The target is a cyclase from Rhodococcus oxybenzonivorans.

Target sequence: MRIPKIGDGNRAADNRCSKRQENTPTEEDTMFALHIENKVENYENWKTGFDTYNDFRRDNGVLAYRVSRHAHDPHLVYVDLDFATRDEAAAFIEHLDEIRRTPQSRAAVLSYQPPELRDVTDQRTLR

Starting minibinder sequence: MSEEVKKAVEILKNTEDSKEFSKAQRIVYDYIQEKKKALKGKKSKEDEEEIKALEKLAAGGNL

Co-folded model of the target and the binder:
Amino acid sequence: MRIPKIGDGNRAADNRCSKRQENTPTEEDTMFALHIENKVENYENWKTGFDTYNDFRRDNGVLAYRVSRHAHDPHLVYVDLDFATRDEAAAFIEHLDEIRRTPQSRAAVLSYQPPELRDVTDQRTLR
Amino acid sequence: MSEEVKKAVEILKNTEDSKEFSKAQRIVYDYIQEKKKALKGKKSKEDEEEIKALEKLAAGGNL
Repeated sequence: MRIPKIGDGNRAADNRCSKRQENTPTEEDTMFALHIENKVENYENWKTGFDTYNDFRRDNGVLAYRVSRHAHDPHLVYVDLDFATRDEAAAFIEHLDEIRRTPQSRAAVLSYQPPELRDVTDQRTLR
Repeated sequence: MSEEVKKAVEILKNTEDSKEFSKAQRIVYDYIQEKKKALKGKKSKEDEEEIKALEKLAAGGNL
């Protein structure tokens, strides 16, 4: 009698563990990265300004980011922003496009590349 | 605010030259840093608004 209960109306706890494993592909489909390449006059001045926008980034859906420079050219700066949804990443691109049309943005950065929206299919920390 | 800082603020608003912008950025960032030091825990709402406005101007829309 108890076996049919276990076999028939099984608890959500076991399904919860299986549910996490089975839901992994769906979460990967909703993770998006925005790749931004800037050429800058002075990295330290650029980075100071970049850091003042962290509240804006958080409020507009940025989950995390990485800033890197080209190893041999300190003027080449790369920003990778992570988003949970495509719509948030696309909206952020619109903010970037609007700002990039201003004289102030053009003076602040030597050159821009078009931002690239990327579908993150795997991300892992191995340490 | 010194005459040098006021001039740098006008440069940030108007220049299209990245070297000129970068130099003005440094002047304004140094001013902001000195102001934050001088205020140490006693920032008025007006001081906070001034600092925020200057930071936004100097950042040049660096999203």

All structures and binding effects described here are predicted by computation, and none has been measured in a laboratory.

## Round 1: Lys19→Arg and Leu63→Lys

Lys19, on the binder's second helix, forms a salt bridge with target Glu41. Leu63, the binder's last residue, nestles among target Tyr53, Phe56, Phe92, His95, Leu96 and Ile99, and its backbone hydrogen-bonds to target Arg57.

The predicted effect is strongly negative, and the variant has no reliable placement on the target. Arginine could in principle keep the salt bridge, so the likelier culprit is a charged lysine in a largely hydrophobic pocket, although the paired substitutions cannot be separated.

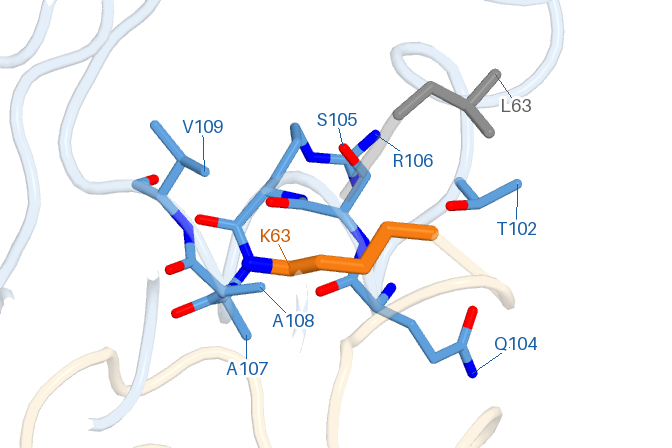
Leu63→Lys overlaid on the parent pose near target Thr102 and Gln104 through Val109, with the old side chain gray, the new one orange and target residues blue. Throughout, dashed lines are the polar contacts of just the one model drawn; some don't hold up in repeat predictions, and the text doesn't count them.

## Round 2: Glu16→Asp and Arg26→Glu

Glu16, in the loop after the binder's first helix, only grazes target Ala107. Arg26, on the second helix, makes similarly light contact with target Asn45.

This variant ranks far lower than the parent sequence, and its binding mode is uncertain. Reversing the charge at position 26 is the bigger chemical change, but such faint contacts do not explain the loss.

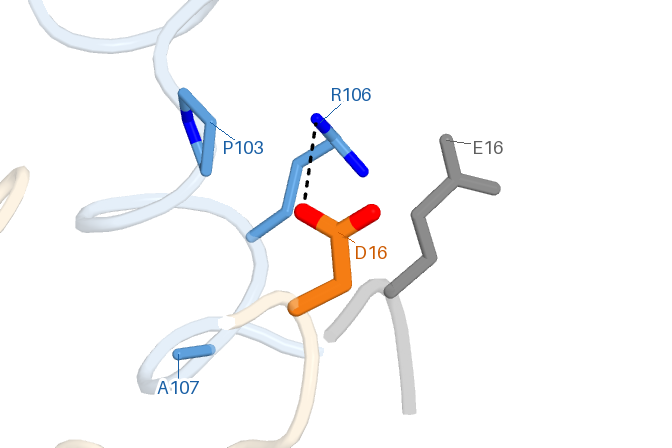
Glu16→Asp shown with target Pro103, Arg106 and Ala107.

## Round 3: Phe21→Asn

The ring of Phe21, on the binder's second helix, rests against target Ala107 and Ala108.

The substitution is predicted to be severely damaging, leaving no dependable model of the complex. Two alanines offer a nonpolar surface that a broad ring can cover, and a small polar amide is probably a poor replacement.

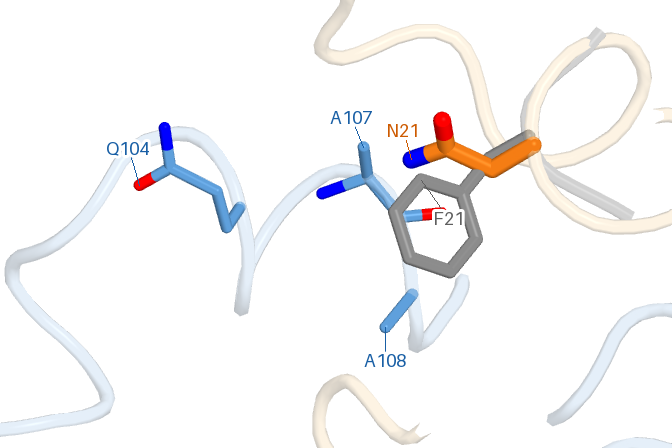
Phe21→Asn overlaid on the parent pose, with target Gln104, Ala107 and Ala108.

## Round 4: Glu16→Met and Asn62→Lys

Binder Glu16 brushes target Ala107. Asn62, in the binder's tail, lies against target Trp46 and Phe50, hydrogen-bonds to both the side chain and backbone of that tryptophan, and uses its own backbone to bond to target Arg57.

Together the substitutions have a large negative predicted effect, and no clear docked arrangement emerges. A long, charged lysine may be hard to fit beside the aromatic rings, though the methionine could also contribute.

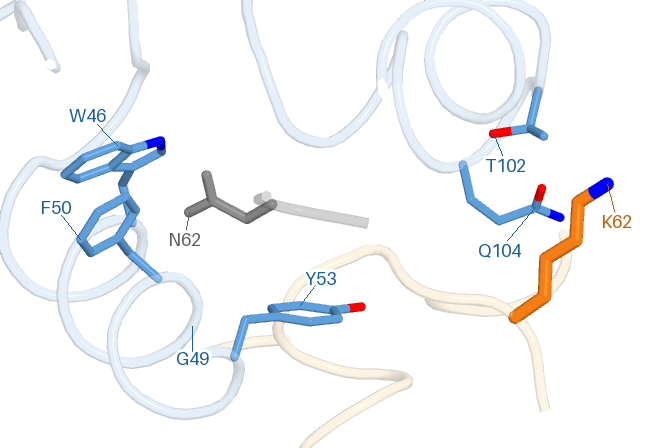
Asn62→Lys overlaid on the parent pose, with target residues including Trp46, Gly49, Phe50 and Tyr53.

## Round 5: Leu12→Phe

Leu12 sits on the binder's first helix and has only marginal contact with target Gln104.

Phenylalanine here ranks much lower, and the variant cannot be placed with confidence. The interface offers no explanation. One possibility is that the bulkier ring disturbs the way the binder's own helices fit together.

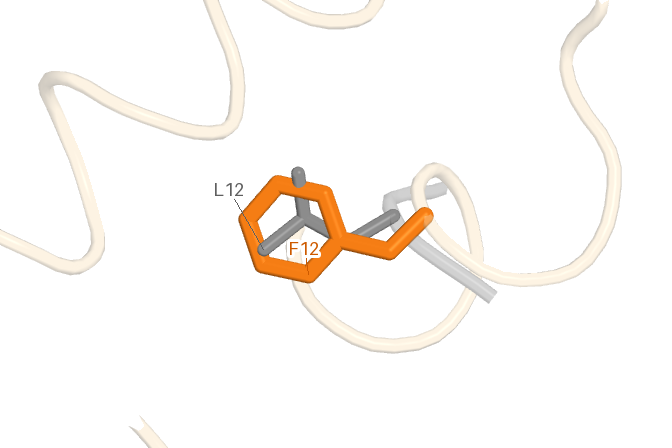
Leu12→Phe overlaid on the parent pose, with no target residue close enough to be drawn.

## Round 6: Glu55→Gln

Glu55, on the binder's third helix, leans against target Thr52. Glutamine has nearly the same shape but no charge.

The predicted effect is sharply negative, with the binder's position left unresolved. The threonine contact does not account for this. Since size hardly changes, the charge may matter, perhaps within the binder itself.

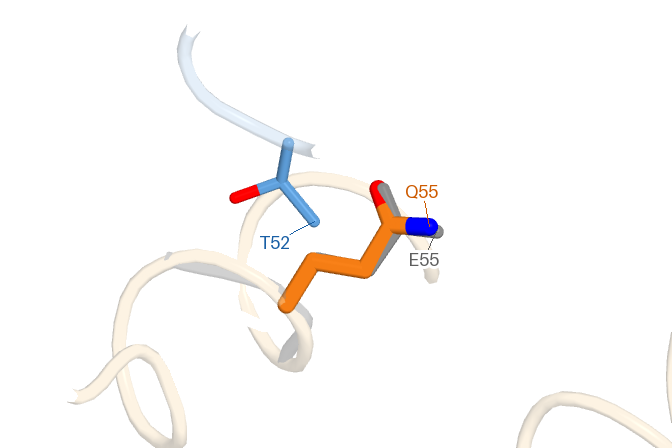
Glu55→Gln overlaid on the parent pose, beside target Thr52.

## Round 7: Asn62→Ala and Leu63→Met

Both substitutions fall in the binder's tail. Asn62 hydrogen-bonds to target Trp46 and touches both it and Phe50, while Leu63 occupies the target's hydrophobic pocket.

The pair is predicted to be highly advantageous, and this variant becomes the parent sequence. Ala62 gives up the hydrogen bonds to target Trp46 but stays against both rings. Met63 touches the same pocket residues as leucine did, and both tail residues keep their backbone bonds to target Arg57. Elsewhere, binder Ser18 gains a hydrogen bond to target Glu41.

A compact methyl group may suit the aromatic surface better than an amide, and flexible methionine may adapt more closely to the pocket. Neither substitution can be credited alone.

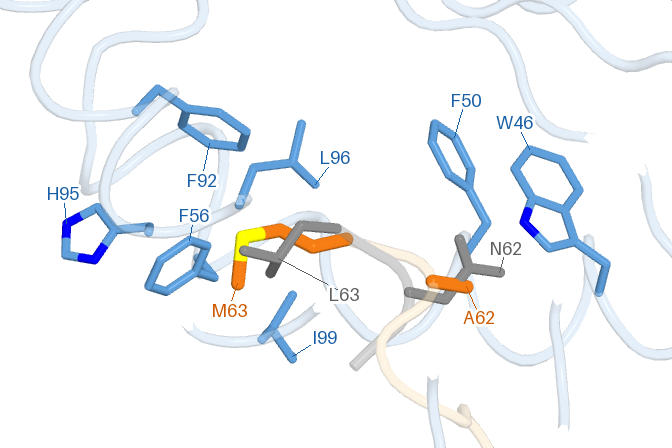
Asn62→Ala and Leu63→Met among target Trp46, Phe50, Phe56, Phe92, His95, Leu96 and Ile99.

## Round 8: Arg26→Ser and Met63→Glu

In the new parent sequence, binder Arg26 hydrogen-bonds to target Asn45, and binder Met63 fills the hydrophobic pocket.

The variant ranks far lower and lacks a trustworthy pose. Burying a carboxylate among nonpolar side chains is costly, which echoes the lysine tried there in round 1. Serine may also be too short to reach target Asn45, so either change could be responsible.

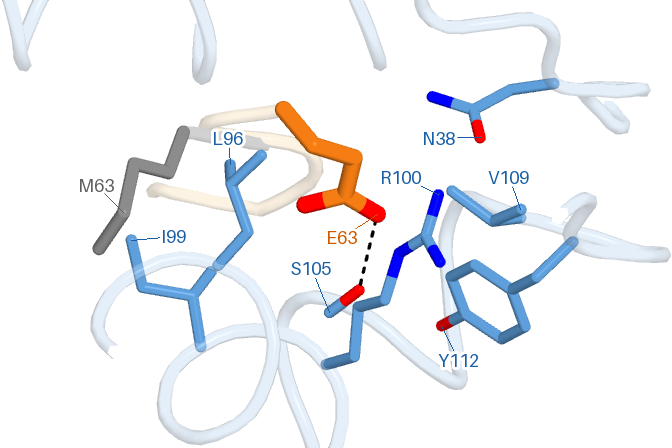
Met63→Glu shown with target residues including Leu96, Ile99, Arg100 and Val109.

## Round 9: Ser18→Arg and Ala62→Gly

Ser18, on the binder's second helix, hydrogen-bonds to target Glu41. Binder Ala62 sits against target Trp46 and Phe50, with its backbone bonded to target Arg57.

These changes are predicted to be very damaging. Arg18 trades the Glu41 bond for one to the backbone of target Arg106 and lies along target Ala107 and Leu110. Gly62 only skims target Trp46, Gly49, Phe50 and Tyr53, and loses the Arg57 bond. Binder Ser22 also loses its contact with target Glu41 and its side-chain bond to target Asn45.

The arginine's new contacts apparently fail to make up for these losses. Glycine may additionally loosen the tail, as it has no side chain and leaves the backbone more mobile.

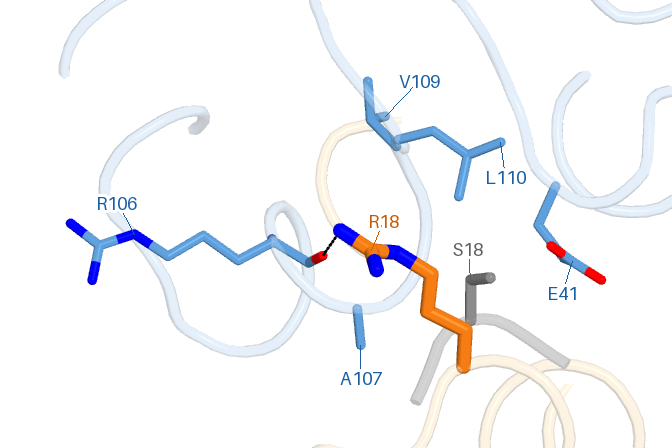
Ser18→Arg with target Glu41, Arg106, Ala107, Val109 and Leu110.

## Round 10: Phe21→Asn

The substitution from round 3 returns in the current parent sequence, where binder Phe21 covers target Gln104 as well as Ala107 and Ala108.

Once more the predicted effect is strongly negative, and no convincing complex forms. The altered tail evidently cannot compensate, which supports the inference that the ring provides important hydrophobic contact.

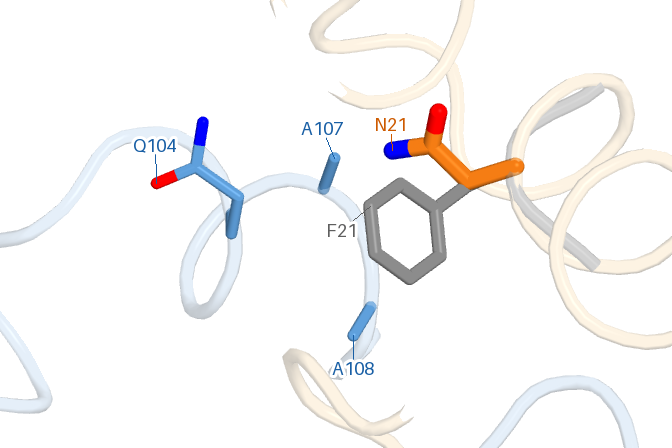
Phe21→Asn overlaid on the parent pose, next to target Gln104, Ala107 and Ala108.

## Round 11: Arg26→Trp and Ala62→Tyr

Large aromatic side chains replace binder Arg26, which hydrogen-bonds to target Asn45, and binder Ala62, which is tucked against target Trp46 and Phe50.

The result ranks well below the parent sequence, with no settled binding mode. Tyrosine may crowd a space that suits alanine, and tryptophan may be unable to reproduce arginine's polar contact. Their separate effects are unknown.

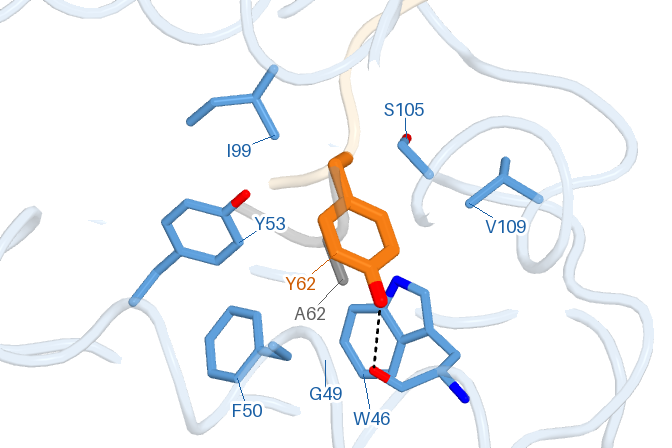
Ala62→Tyr with target residues including Trp46, Gly49, Phe50 and Tyr53.

## Round 12: Ser18→Glu

Binder Ser18, whose hydroxyl bonds to target Glu41, is now changed on its own.

Glutamate is predicted to be highly damaging, and the binder's placement becomes doubtful. Repulsion between neighboring carboxylates is a plausible cause. Oppositely charged arginine also fared badly here, albeit alongside another substitution, so small size may matter too.

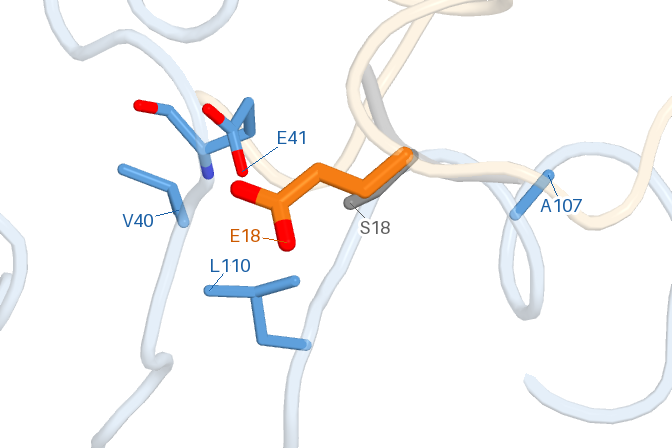
Ser18→Glu overlaid on the parent pose, with target Val40, Glu41, Ala107 and Leu110.

## Round 13: Met63→Tyr

Binder Met63 reaches target Tyr53, Phe56, Phe92, His95, Leu96 and Ile99, while its backbone bonds to target Arg57.

Tyrosine has a large negative predicted effect. It still sits in the pocket, but loses the contact with target Leu96 and the backbone bond to target Arg57. The rigid, hydroxyl-bearing ring probably cannot settle in as leucine and methionine do. A pocket lined with aromatic residues does not necessarily favor another one.

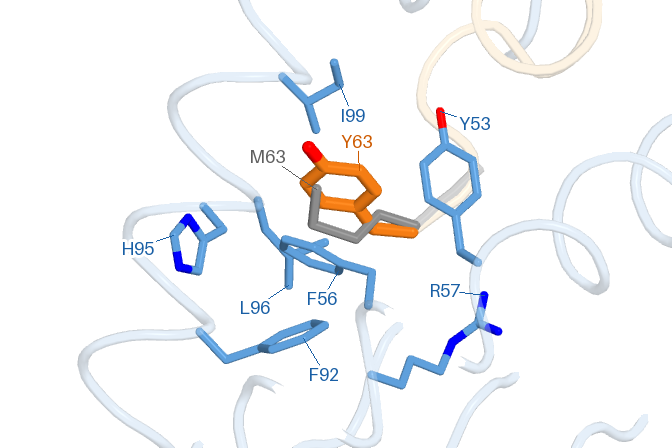
Met63→Tyr among target Tyr53, Phe56, Arg57, Phe92, His95, Leu96 and Ile99.

## Round 14: Lys13→Glu

Lys13, on the binder's first helix, made a backbone hydrogen bond to target Gln104 in the starting design but only grazes it in the parent sequence.

The charge reversal ranks far lower and yields no credible pose. So slight a contact does not explain the result, though altered electrostatics within the binder might play a part.

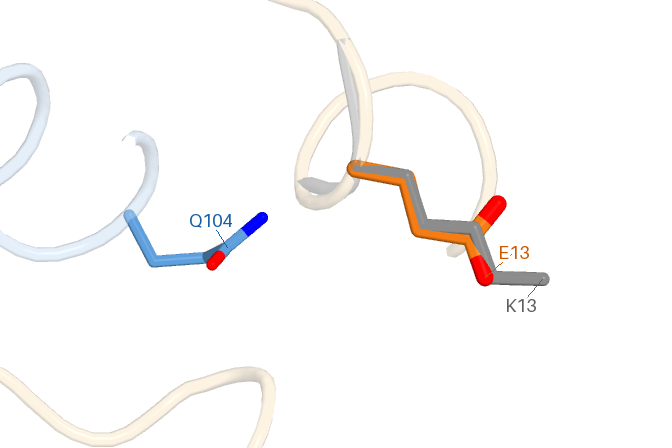
Lys13→Glu overlaid on the parent pose, near target Gln104.

## Round 15: Tyr29→Gln

Tyr29, on the binder's second helix, lies against target Asn45 and Thr48 and hydrogen-bonds to the backbone of target Gly49.

The predicted effect is positive, and the substitution joins the parent sequence. Gln29 still touches target Asn45 and Thr48, but its hydrogen bond goes to the backbone of Asn45 instead. Binder Leu12 also gains a backbone bond to target Gln104. A slimmer, flexible amide may fit this polar stretch of target helix better than a ring, perhaps letting the binder settle slightly differently.

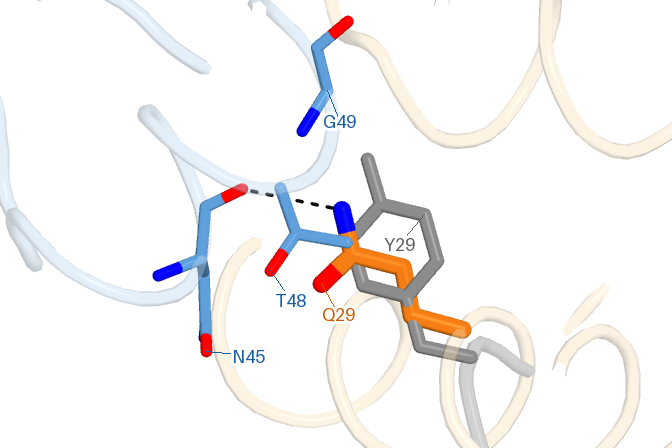
Tyr29→Gln with target Asn45, Thr48 and Gly49.

## Round 16: Ser22→Gly

Ser22, on the binder's second helix, touches target Glu41 and hydrogen-bonds to target Asn45 through both its side chain and its backbone.

Glycine ranks lower, so serine stays. Gly22 keeps only the backbone bond, and binder Ser18 loses its bond to target Glu41. Removing the hydroxyl likely weakens this polar network, and glycine may also make the helix less stable.

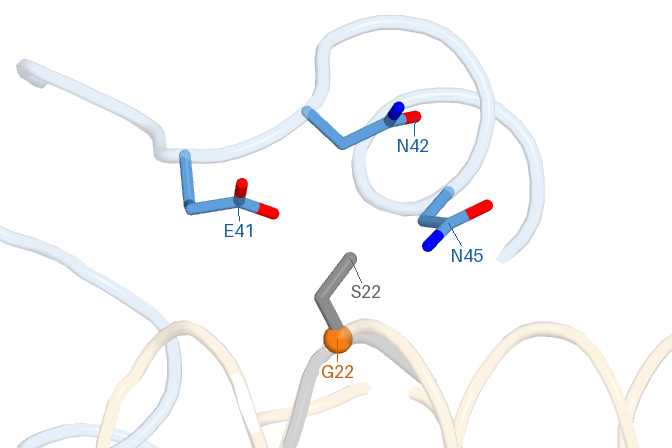
Ser22→Gly with target Glu41, Asn42 and Asn45.

## What the predictions favor

The best design overall comes from round 15 and carries Tyr29→Gln, Asn62→Ala and Leu63→Met. It ranks far higher than the starting design, and its interface is modelled with confidence.

Final sequence: MSEEVKKAVEILKNTEDSKEFSKAQRIVQDYIQEKKKALKGKKSKEDEEEIKALEKLAAGGAM

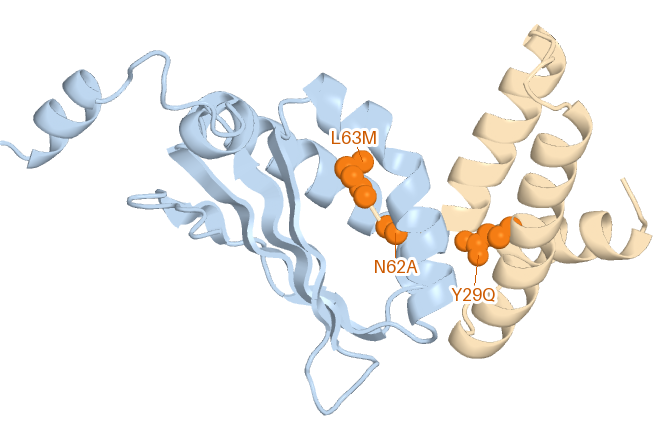
The whole final complex, with the target pale blue, the binder pale orange and side chains that differ from the start as orange spheres.

The predictions favor a flexible, nonpolar side chain at binder position 63, in the pocket formed by target Tyr53, Phe56, Phe92, His95, Leu96 and Ile99. Next to it, position 62 appears to suit a small residue against target Trp46 and Phe50. Methionine with alanine is the best pairing tried, and both backbones bond to target Arg57. Binder Phe21 supplies a separate hydrophobic contact over target Gln104, Ala107 and Ala108.

Around target Glu41 and Asn45, the predictions favor polar partners on the binder's second helix: small hydroxyls at Ser18 and Ser22, a positive charge at Lys19, and longer hydrogen-bonding side chains at Arg26 and Gln29.

The clearest binder changes to avoid are tyrosine at 63, asparagine at 21, glutamate at 18 and glycine at 22. Charges at 63, and lysine, tyrosine or glycine at 62, also look unfavorable, though each was tried only with another substitution. Binder Leu12, Lys13 and Glu55 are best kept as well, since the one replacement tried for each is predicted to be very damaging despite their modest contacts.